Biochemist: A proline in one of the target's loops lies against a strand of the starting minibinder. The target is a VOC domain-containing protein, or possibly one domain of it.

Target: MDVEFQPGRNIAMKIPPHEHQNTVRFYRDVLRFTEMPATGGDDTPRFEFGDKVLWLDKVPGLSQAEIWLEVITNDIGEAAEYLKEQDCHRRDEIEPLPEGLKAFWISSPSNIIHLVASSDDT

Starting binder: GKLTYKRVVVMNFLVLLAEEEGKKLVIIYNQNSERVRIAVKDDEGNYREDLKESDRELVRKGREVFERVFKIKLPPQ

Computed backbone of the complex, before any changes:
Amino acid sequence: MDVEFQPGRNIAMKIPPHEHQNTVRFYRDVLRFTEMPATGGDDTPRFEFGDKVLWLDKVPGLSQAEIWLEVITNDIGEAAEYLKEQDCHRRDEIEPLPEGLKAFWISSPSNIIHLVASSDDT
Amino acid sequence: GKLTYKRVVVMNFLVLLAEEEGKKLVIIYNQNSERVRIAVKDDEGNYREDLKESDRELVRKGREVFERVFKIKLPPQ
């Protein structure tokens, strides 16, 4: 079976705390995008962004906002081996992933963080 | 034995890691698709979704904790 990749639905904007409120107001009140309802236990604001979901994460310690992307694969183990063969850099240290979640972090060549996740969880 | 647990949020995933008497459970909920995946760690260290009858009480407790700490109702298995 050939390993396959496709875009995930999630875009996470990692935002320094001092910019977070104004950024939320920008999407909510200036652009007037559709805000998705909060779910229990997670108050992170999120907006419809075309066919994607835009998450506005408040992250202590950041000095500059970042965009983290999502890639979905049909085989997480084969994806990990394939990307290693392509000299793609694993970044699991940036945010520990729970044991049992079929996922890992990578950096693109331009140093943008991507979650690689199994389609089994989507 | 007393169930211990840890909650983790990764993008759209709500995750509960739970353990009781050396048995380990993970519950993964995708907020976008509203699908749940439940797995128990086997003796070889792999998380398996083909749950056994002996896992039933651990899973029941884990689901209860998940719904309480994340304040959501999980879909039926």
């Amino acid at each position: 079976m050939d390993v396959e990749f496709q875009p995930g639905r999630n875009i996470a904007m990692k935002i320094p705390p001092h910019e977070h409120q104004n950024t939320v107001r920008f999407y909510r009140d200036v652009l007037r995008f559709t805000e998705m309802p909060a779910t229990g236990g997670d108050d992170t604001p999120r907006f419809e962004f075309g066919d994607k979901v835009l998450w506005l994460d408040k992250v202590p310690g950041l000095s500059q906002a970042e965009i983290w992307l999502e890639v979905i694969t049909n085989d997480i183990g084969e994806a990990a081996e394939y990307l290693k063969e392509q000299d793609c850099h694993r970044r699991d240290e940036i945010e520990p992933l729970p044991e049992g979640l079929k996922a890992f972090w990578i950096s693109s060549p331009s140093n943008i963080i991507h979650l690689v996740a199994s389609s089994d969880d989507t | 034995g007393k169930l211990t647990y840890k909650r983790v949020v990764v993008m759209n995933f709500l995750v509960l890691l739970a353990e009781e008497e050396g048995k380990k459970l993970v519950i993964i909920y995708n907020q976008n698709s509203e699908r749940v995946r439940i797995a128990v760690k086997d003796d070889e260290g792999n998380y398996r979704e083909d749950l056994k009858e002996s896992d039933r009480e651990l899973v029941r407790k884990g689901r209860e904790v998940f719904e309480r700490v994340f304040k959501i109702k999980l879909p039926p298995q």

How should I read the results?

Structural biologist: All structures and binding changes here are computed predictions, not observations. Each variant mutates the best binder so far, the parent sequence, and is compared with it.

Biochemist: Take Q31A+R37K. The binder's loop residue Q31 hydrogen-bonds to target T39, while R37 bonds to the target's G100 backbone and forms a salt bridge with D121.

Structural biologist: Predicted affinity is essentially unchanged, so the parent stays. A31 has no lasting contact and K37 only grazes the target. Binder V10 gains target L115, which may compensate.

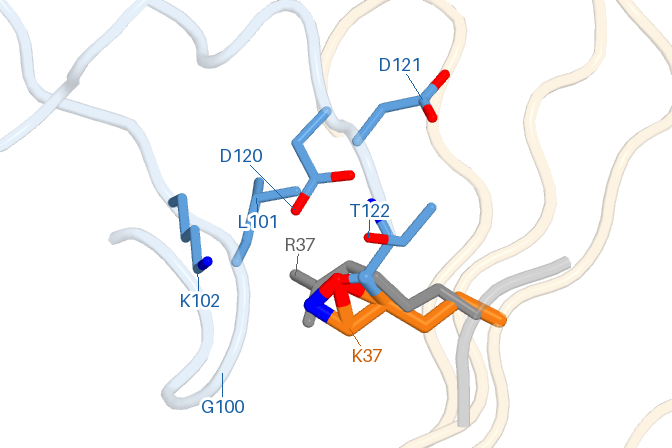
R37K near target G100, K102 and D121, with the old side chain gray, the new one orange and target residues blue. Only one of the repeated predictions is pictured each time, with dashes for its possible hydrogen bonds; the discussion ignores those that don't recur across predictions.

Biochemist: And L17Q+E49D+F70W? L17 rests on target P98, E49 makes no steady contact, and F70, in the helix, skims target G40 and G41.

Structural biologist: This is a far better predicted binder and becomes the parent. W70 lies against G41, and their backbones hydrogen-bond. Q17 keeps P98, and D49 stays clear. A broad indole may suit the exposed backbone of a glycine, though its contribution isn't isolated.

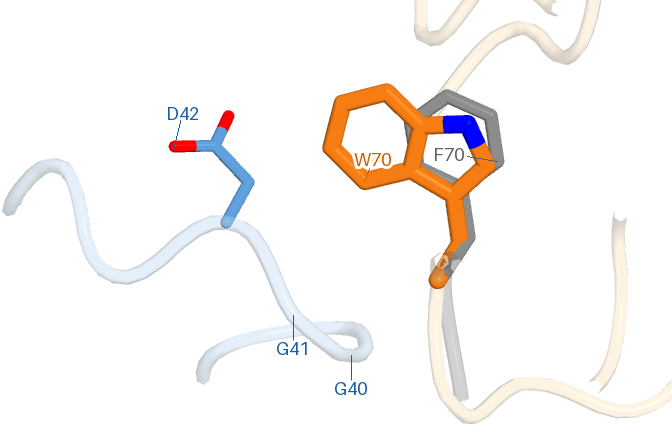
F70W beside target G40, G41 and D42.

Biochemist: What about V8I+V10A+N12Q+R35Y? V8 touches target P98, V10 nestles among L97, P98, L101 and L115, N12 bonds to N10, and R35 to the T122 backbone.

Structural biologist: It ranks lower. I8 keeps P98, Q12 adds a bond to target E70, and Y35 leans on D121. A10 hardly reaches the leucines, so lost hydrophobic packing is a plausible cause.

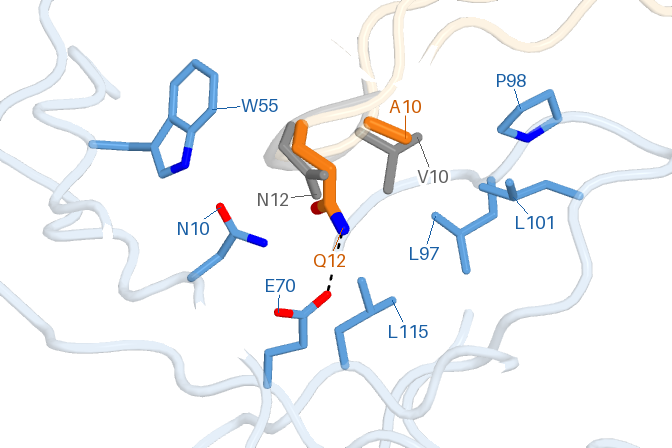
N12Q and V10A with target N10, E70, L97 and L101.

Biochemist: Consider V8I+L14R+I28V+K41R. Besides V8 on target P98, L14 contacts D42, I28 contacts L101 and D121, and K41 pairs with E99.

Structural biologist: Predicted affinity is much lower. I8 and V28 retain P98 and L101. R14 forms a salt bridge with target D42, but binder Q31 loses that partner, and R41 scarcely reaches E99. The new ion pair may not repay those losses.

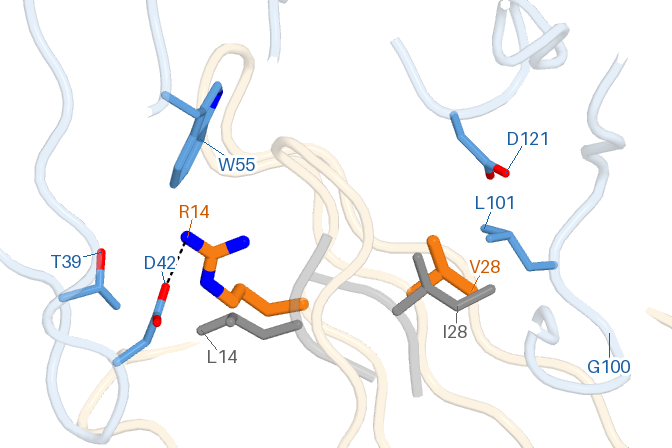
L14R and I28V with target D42, W55 and L101.

Biochemist: How about V10L+V26Q+R35Y? V10 occupies the target's leucine patch, V26 lies on G100, and R35 bonds to T122.

Structural biologist: It ranks far lower, and no reliable bound arrangement emerges, so contacts cannot tell us why.

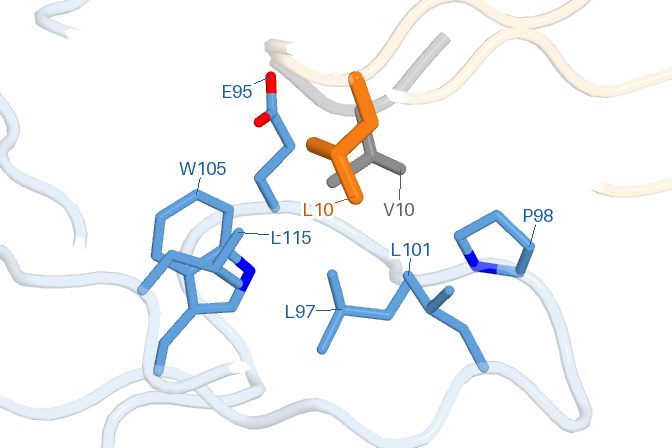
V10L near target L97, P98, L101 and L115.

Biochemist: And N12P+I28V? N12, in a loop, bonds to target N10 and touches W55, while I28 meets L101 and D121.

Structural biologist: The pair is predicted to stabilize the complex, and both carry forward. P12 sits against N10 and W55 without the hydrogen bond, and V28 keeps L101. Binder M11 shifts from target N10, E70 and L115 to T44, W55 and D57. Proline's restricted backbone may favor this loop arrangement.

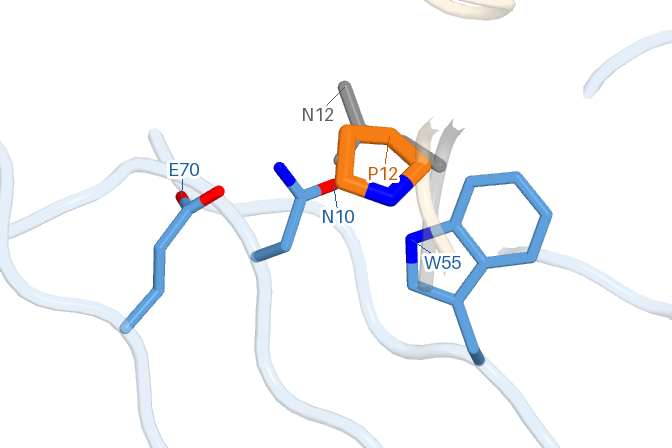
N12P beside target N10, W55 and E70.

Biochemist: What of V9I+K71G? V9 brushes target D42, and K71 rests on G40.

Structural biologist: It ranks level with the parent, which stays. I9 reaches D42 while G71 largely releases G40, so the effects may cancel, or both be small.

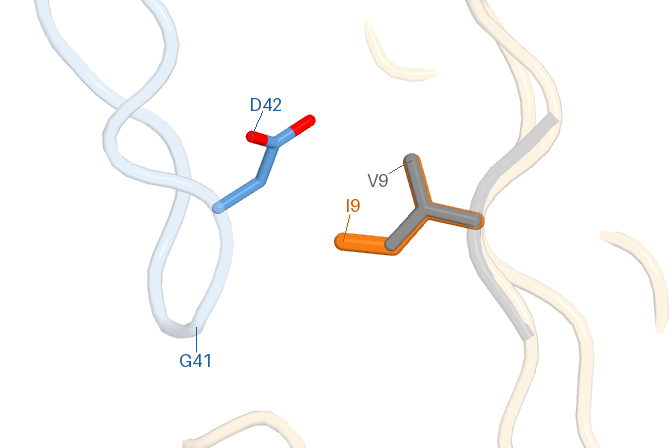
V9I beside target G41 and D42.

Biochemist: Take Q17N+N30G+Q31N+N32E. Q17 touches target P98, N30 bonds to the D121 backbone, Q31 to T39, D42 and R46, and N32 to N10 and R46.

Structural biologist: These are predicted to diminish binding sharply. N17 bonds to the target's E99 backbone and E32 pairs with R9, but G30 and N31 give up their hydrogen bonds. Dismantling that polar network probably outweighs the gains.

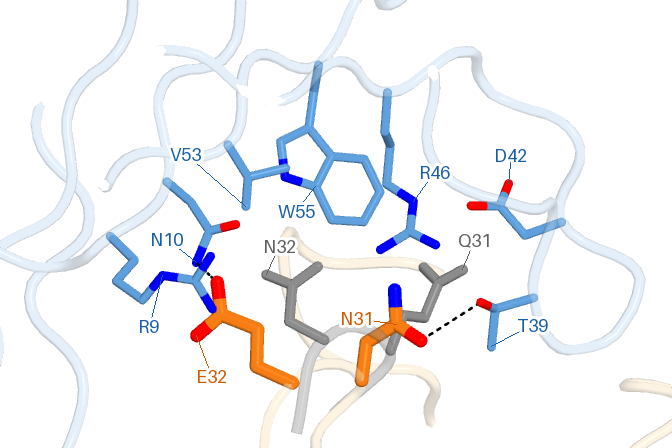
Q31N and N32E with target R9, N10, T39, D42 and R46.

Biochemist: And V10Y+R35H+W70H? V10 sits among the target's leucines, R35 now bonds to the D120 backbone, and W70 covers G41.

Structural biologist: That is a much poorer predicted binder. Y10 contacts target E95, L97 and W105, leaving P98, L101 and L115. H35 loses its bond, and H70 keeps the backbone bond without the packing. Tyrosine may be too bulky for valine's niche.

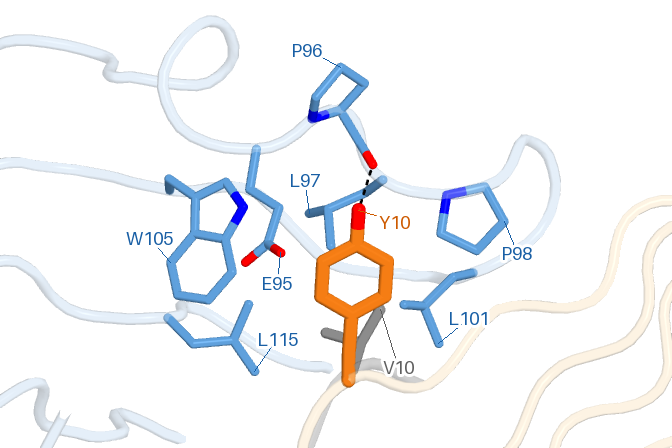
V10Y with target E95, L97, L101 and W105.

Biochemist: What about V28I+W70F+K71G? These residues touch target L101, G41 and G40, respectively.

Structural biologist: Predicted affinity is lower. I28 and F70 keep their partners, G71 leaves G40, and binder V10 loses P98. Since K71G appeared in a neutral variant, suspicion falls on the two reversions, though contacts explain little.

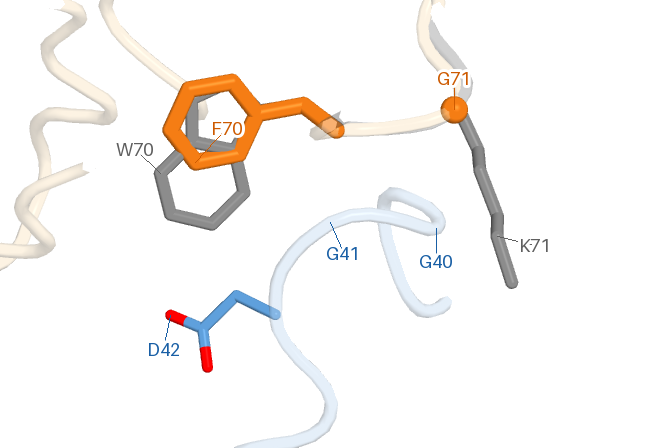
W70F and K71G beside target G40, G41 and D42.

Biochemist: Consider Q17D+R35L+K71Q+I72V. Q17 lies on target P98, R35 bonds to D120, K71 touches G40, and I72 touches T39.

Structural biologist: The set is predicted to destabilize the complex greatly. Q71 keeps G40, but D17 and V72 withdraw. L35 settles against target D121, and binder R37 loses its salt bridge there. Leucine may suit this acidic stretch poorly.

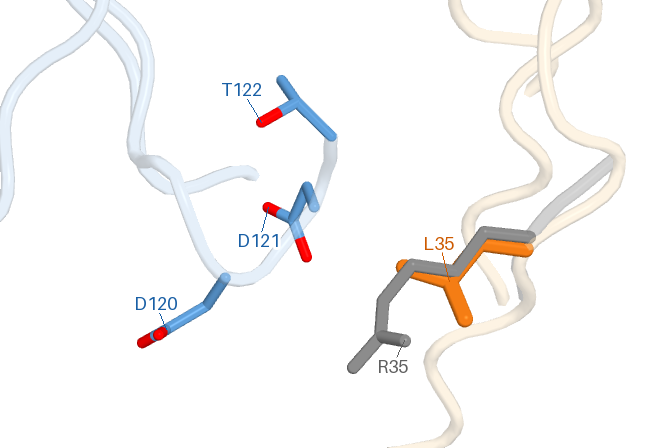
R35L beside target D120, D121 and T122.

Biochemist: And N30E+R37Y+Y47F? N30 bonds to target D121, R37 links G100 and D121, and Y47 bonds to E99.

Structural biologist: It ranks far lower. E30 comes near target E70, like charge against like. Y37 retains only K102, and F47 still packs but lacks the bonding hydroxyl. Repulsion and lost polar contacts could both contribute, although binder R35 takes over the D121 salt bridge.

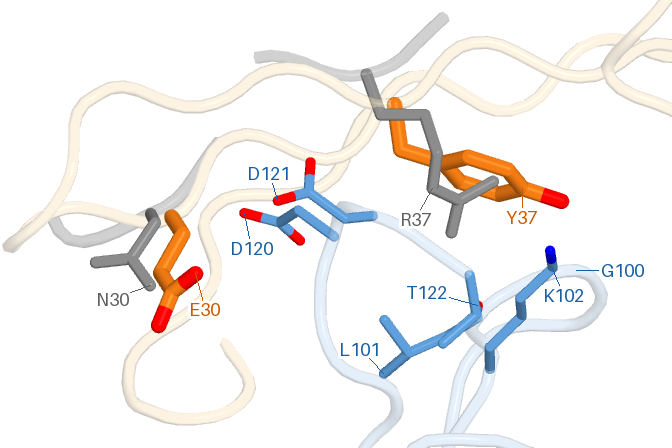
R37Y and N30E near target G100, K102 and D121.

Biochemist: What of F13Y+R37W? F13 contacts target L101, A117 and D121, where R37 has its salt bridge.

Structural biologist: Predicted affinity is far lower. Y13 holds only L101. W37 packs without a salt bridge, and binder N30 and R35 lose their bonds to the target backbone. Added bulk may crowd the site.

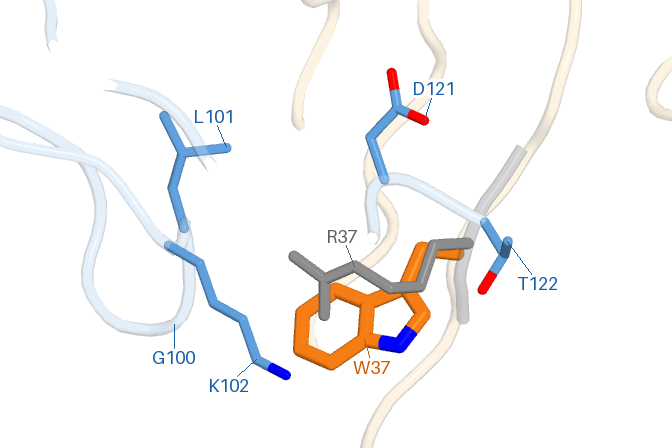
R37W with target K102, D121 and T122.

Biochemist: How about Q31R+R37M? Q31 bonds to target T39, D42 and R46, and R37 to G100 and D121.

Structural biologist: This is a poorer predicted binder. R31 pairs with D42 but drops the other bonds, M37 barely reaches the target, and binder M11 loses its packing. Given that lysine was tolerated at 37, positive charge may matter there.

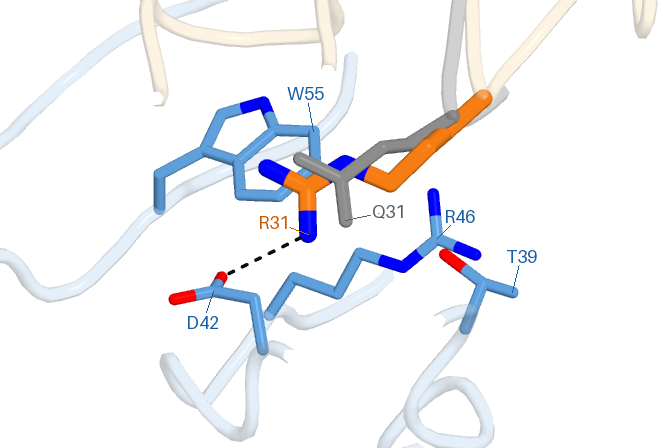
Q31R with target T39, D42, R46 and W55.

Biochemist: And K24Q+Y47D? K24 grazes target E99, while Y47 bonds to it and covers G100.

Structural biologist: They are predicted to diminish binding. Q24 has no steady partner and D47 only skims G100. A short acidic side chain is probably a poor substitute for a ring beside a glutamate.

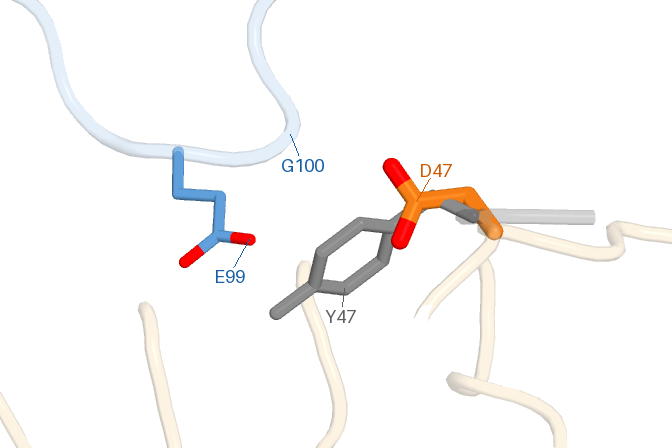
Y47D beside target E99 and G100.

Biochemist: Take V8T+V9I+E34K+I72V. V8 touches target P98, V9 brushes D42, E34 has no steady contact, and I72 touches T39.

Structural biologist: This is predicted to boost binding and becomes the parent. T8 keeps P98, I9 reaches D42, and V72 eases off T39. K34 finds no partner, but its charge might complement the acidic target. V9I also appeared in a neutral variant, so credit remains uncertain.

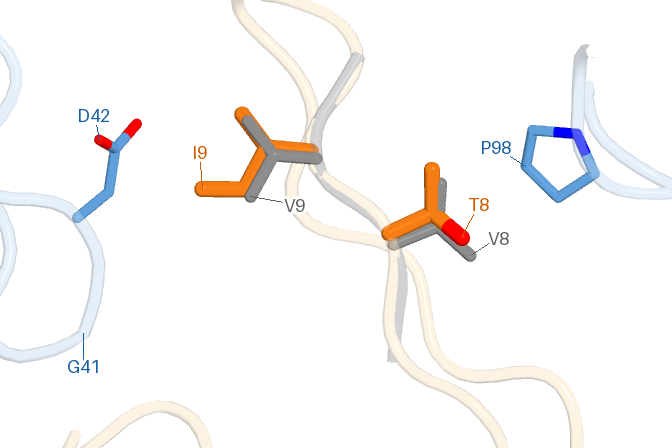
V9I and V8T with target G41, D42 and P98.

Biochemist: And Q31N+K41R? Q31 bonds to target T39, D42 and R46, and K41 pairs with E99.

Structural biologist: The variant ranks far lower. R41 keeps the salt bridge, while N31 retains only T39, perhaps being too short. Yet alanine was tolerated at 31 in the starting design, and both variants containing K41R fare badly, so either mutation could be responsible.

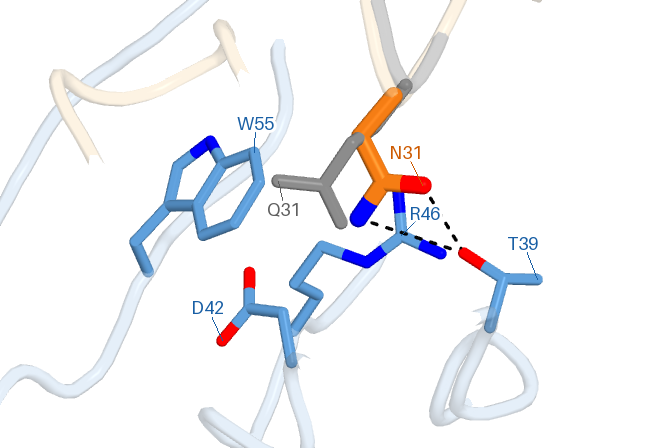
Q31N with target T39, D42, R46 and W55.

Biochemist: Which design comes out best?

Structural biologist: The one carrying V8T+V9I+N12P+L17Q+I28V+E34K+E49D+F70W+I72V. It is a far better predicted binder than the start, with a confidently modelled interface.

Final binder: GKLTYKRTIVMPFLVLQAEEEGKKLVIVYNQNSKRVRIAVKDDEGNYRDDLKESDRELVRKGREVFERVWKVKLPPQ

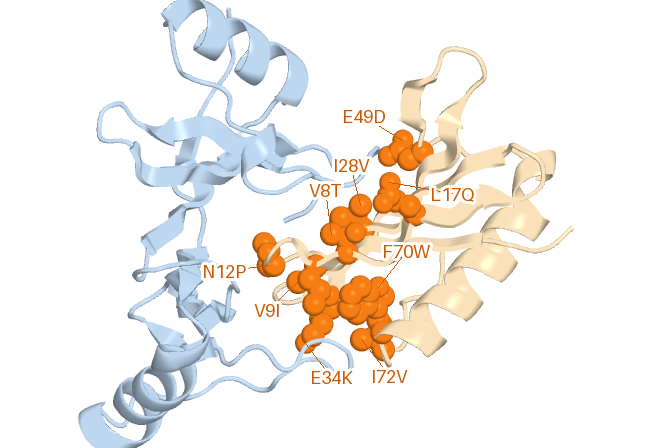
The final complex, with the target pale blue, the binder pale orange and side chains that differ from the start as orange spheres.

Biochemist: So what does this target want?

Structural biologist: The predictions favor compact hydrophobic packing around the target's P98 and L101, supplied by binder V10, F13, V15 and V28. They also favor binder P12 against target N10 and W55, and W70 over G41.

Around that core, they favor polar partners: binder N30 for the target's D121 backbone, Q31 for T39, D42 and R46, positive charges at 35 and 37 near the acidic tail, and K41 and Y47 for E99.

They disfavor resizing binder V10, removing the charge at 35 or 37, asparagine at 31, arginine at 41, and acids at 17, 30 or 47. Because the mutations come in groups, each of these preferences remains an inference.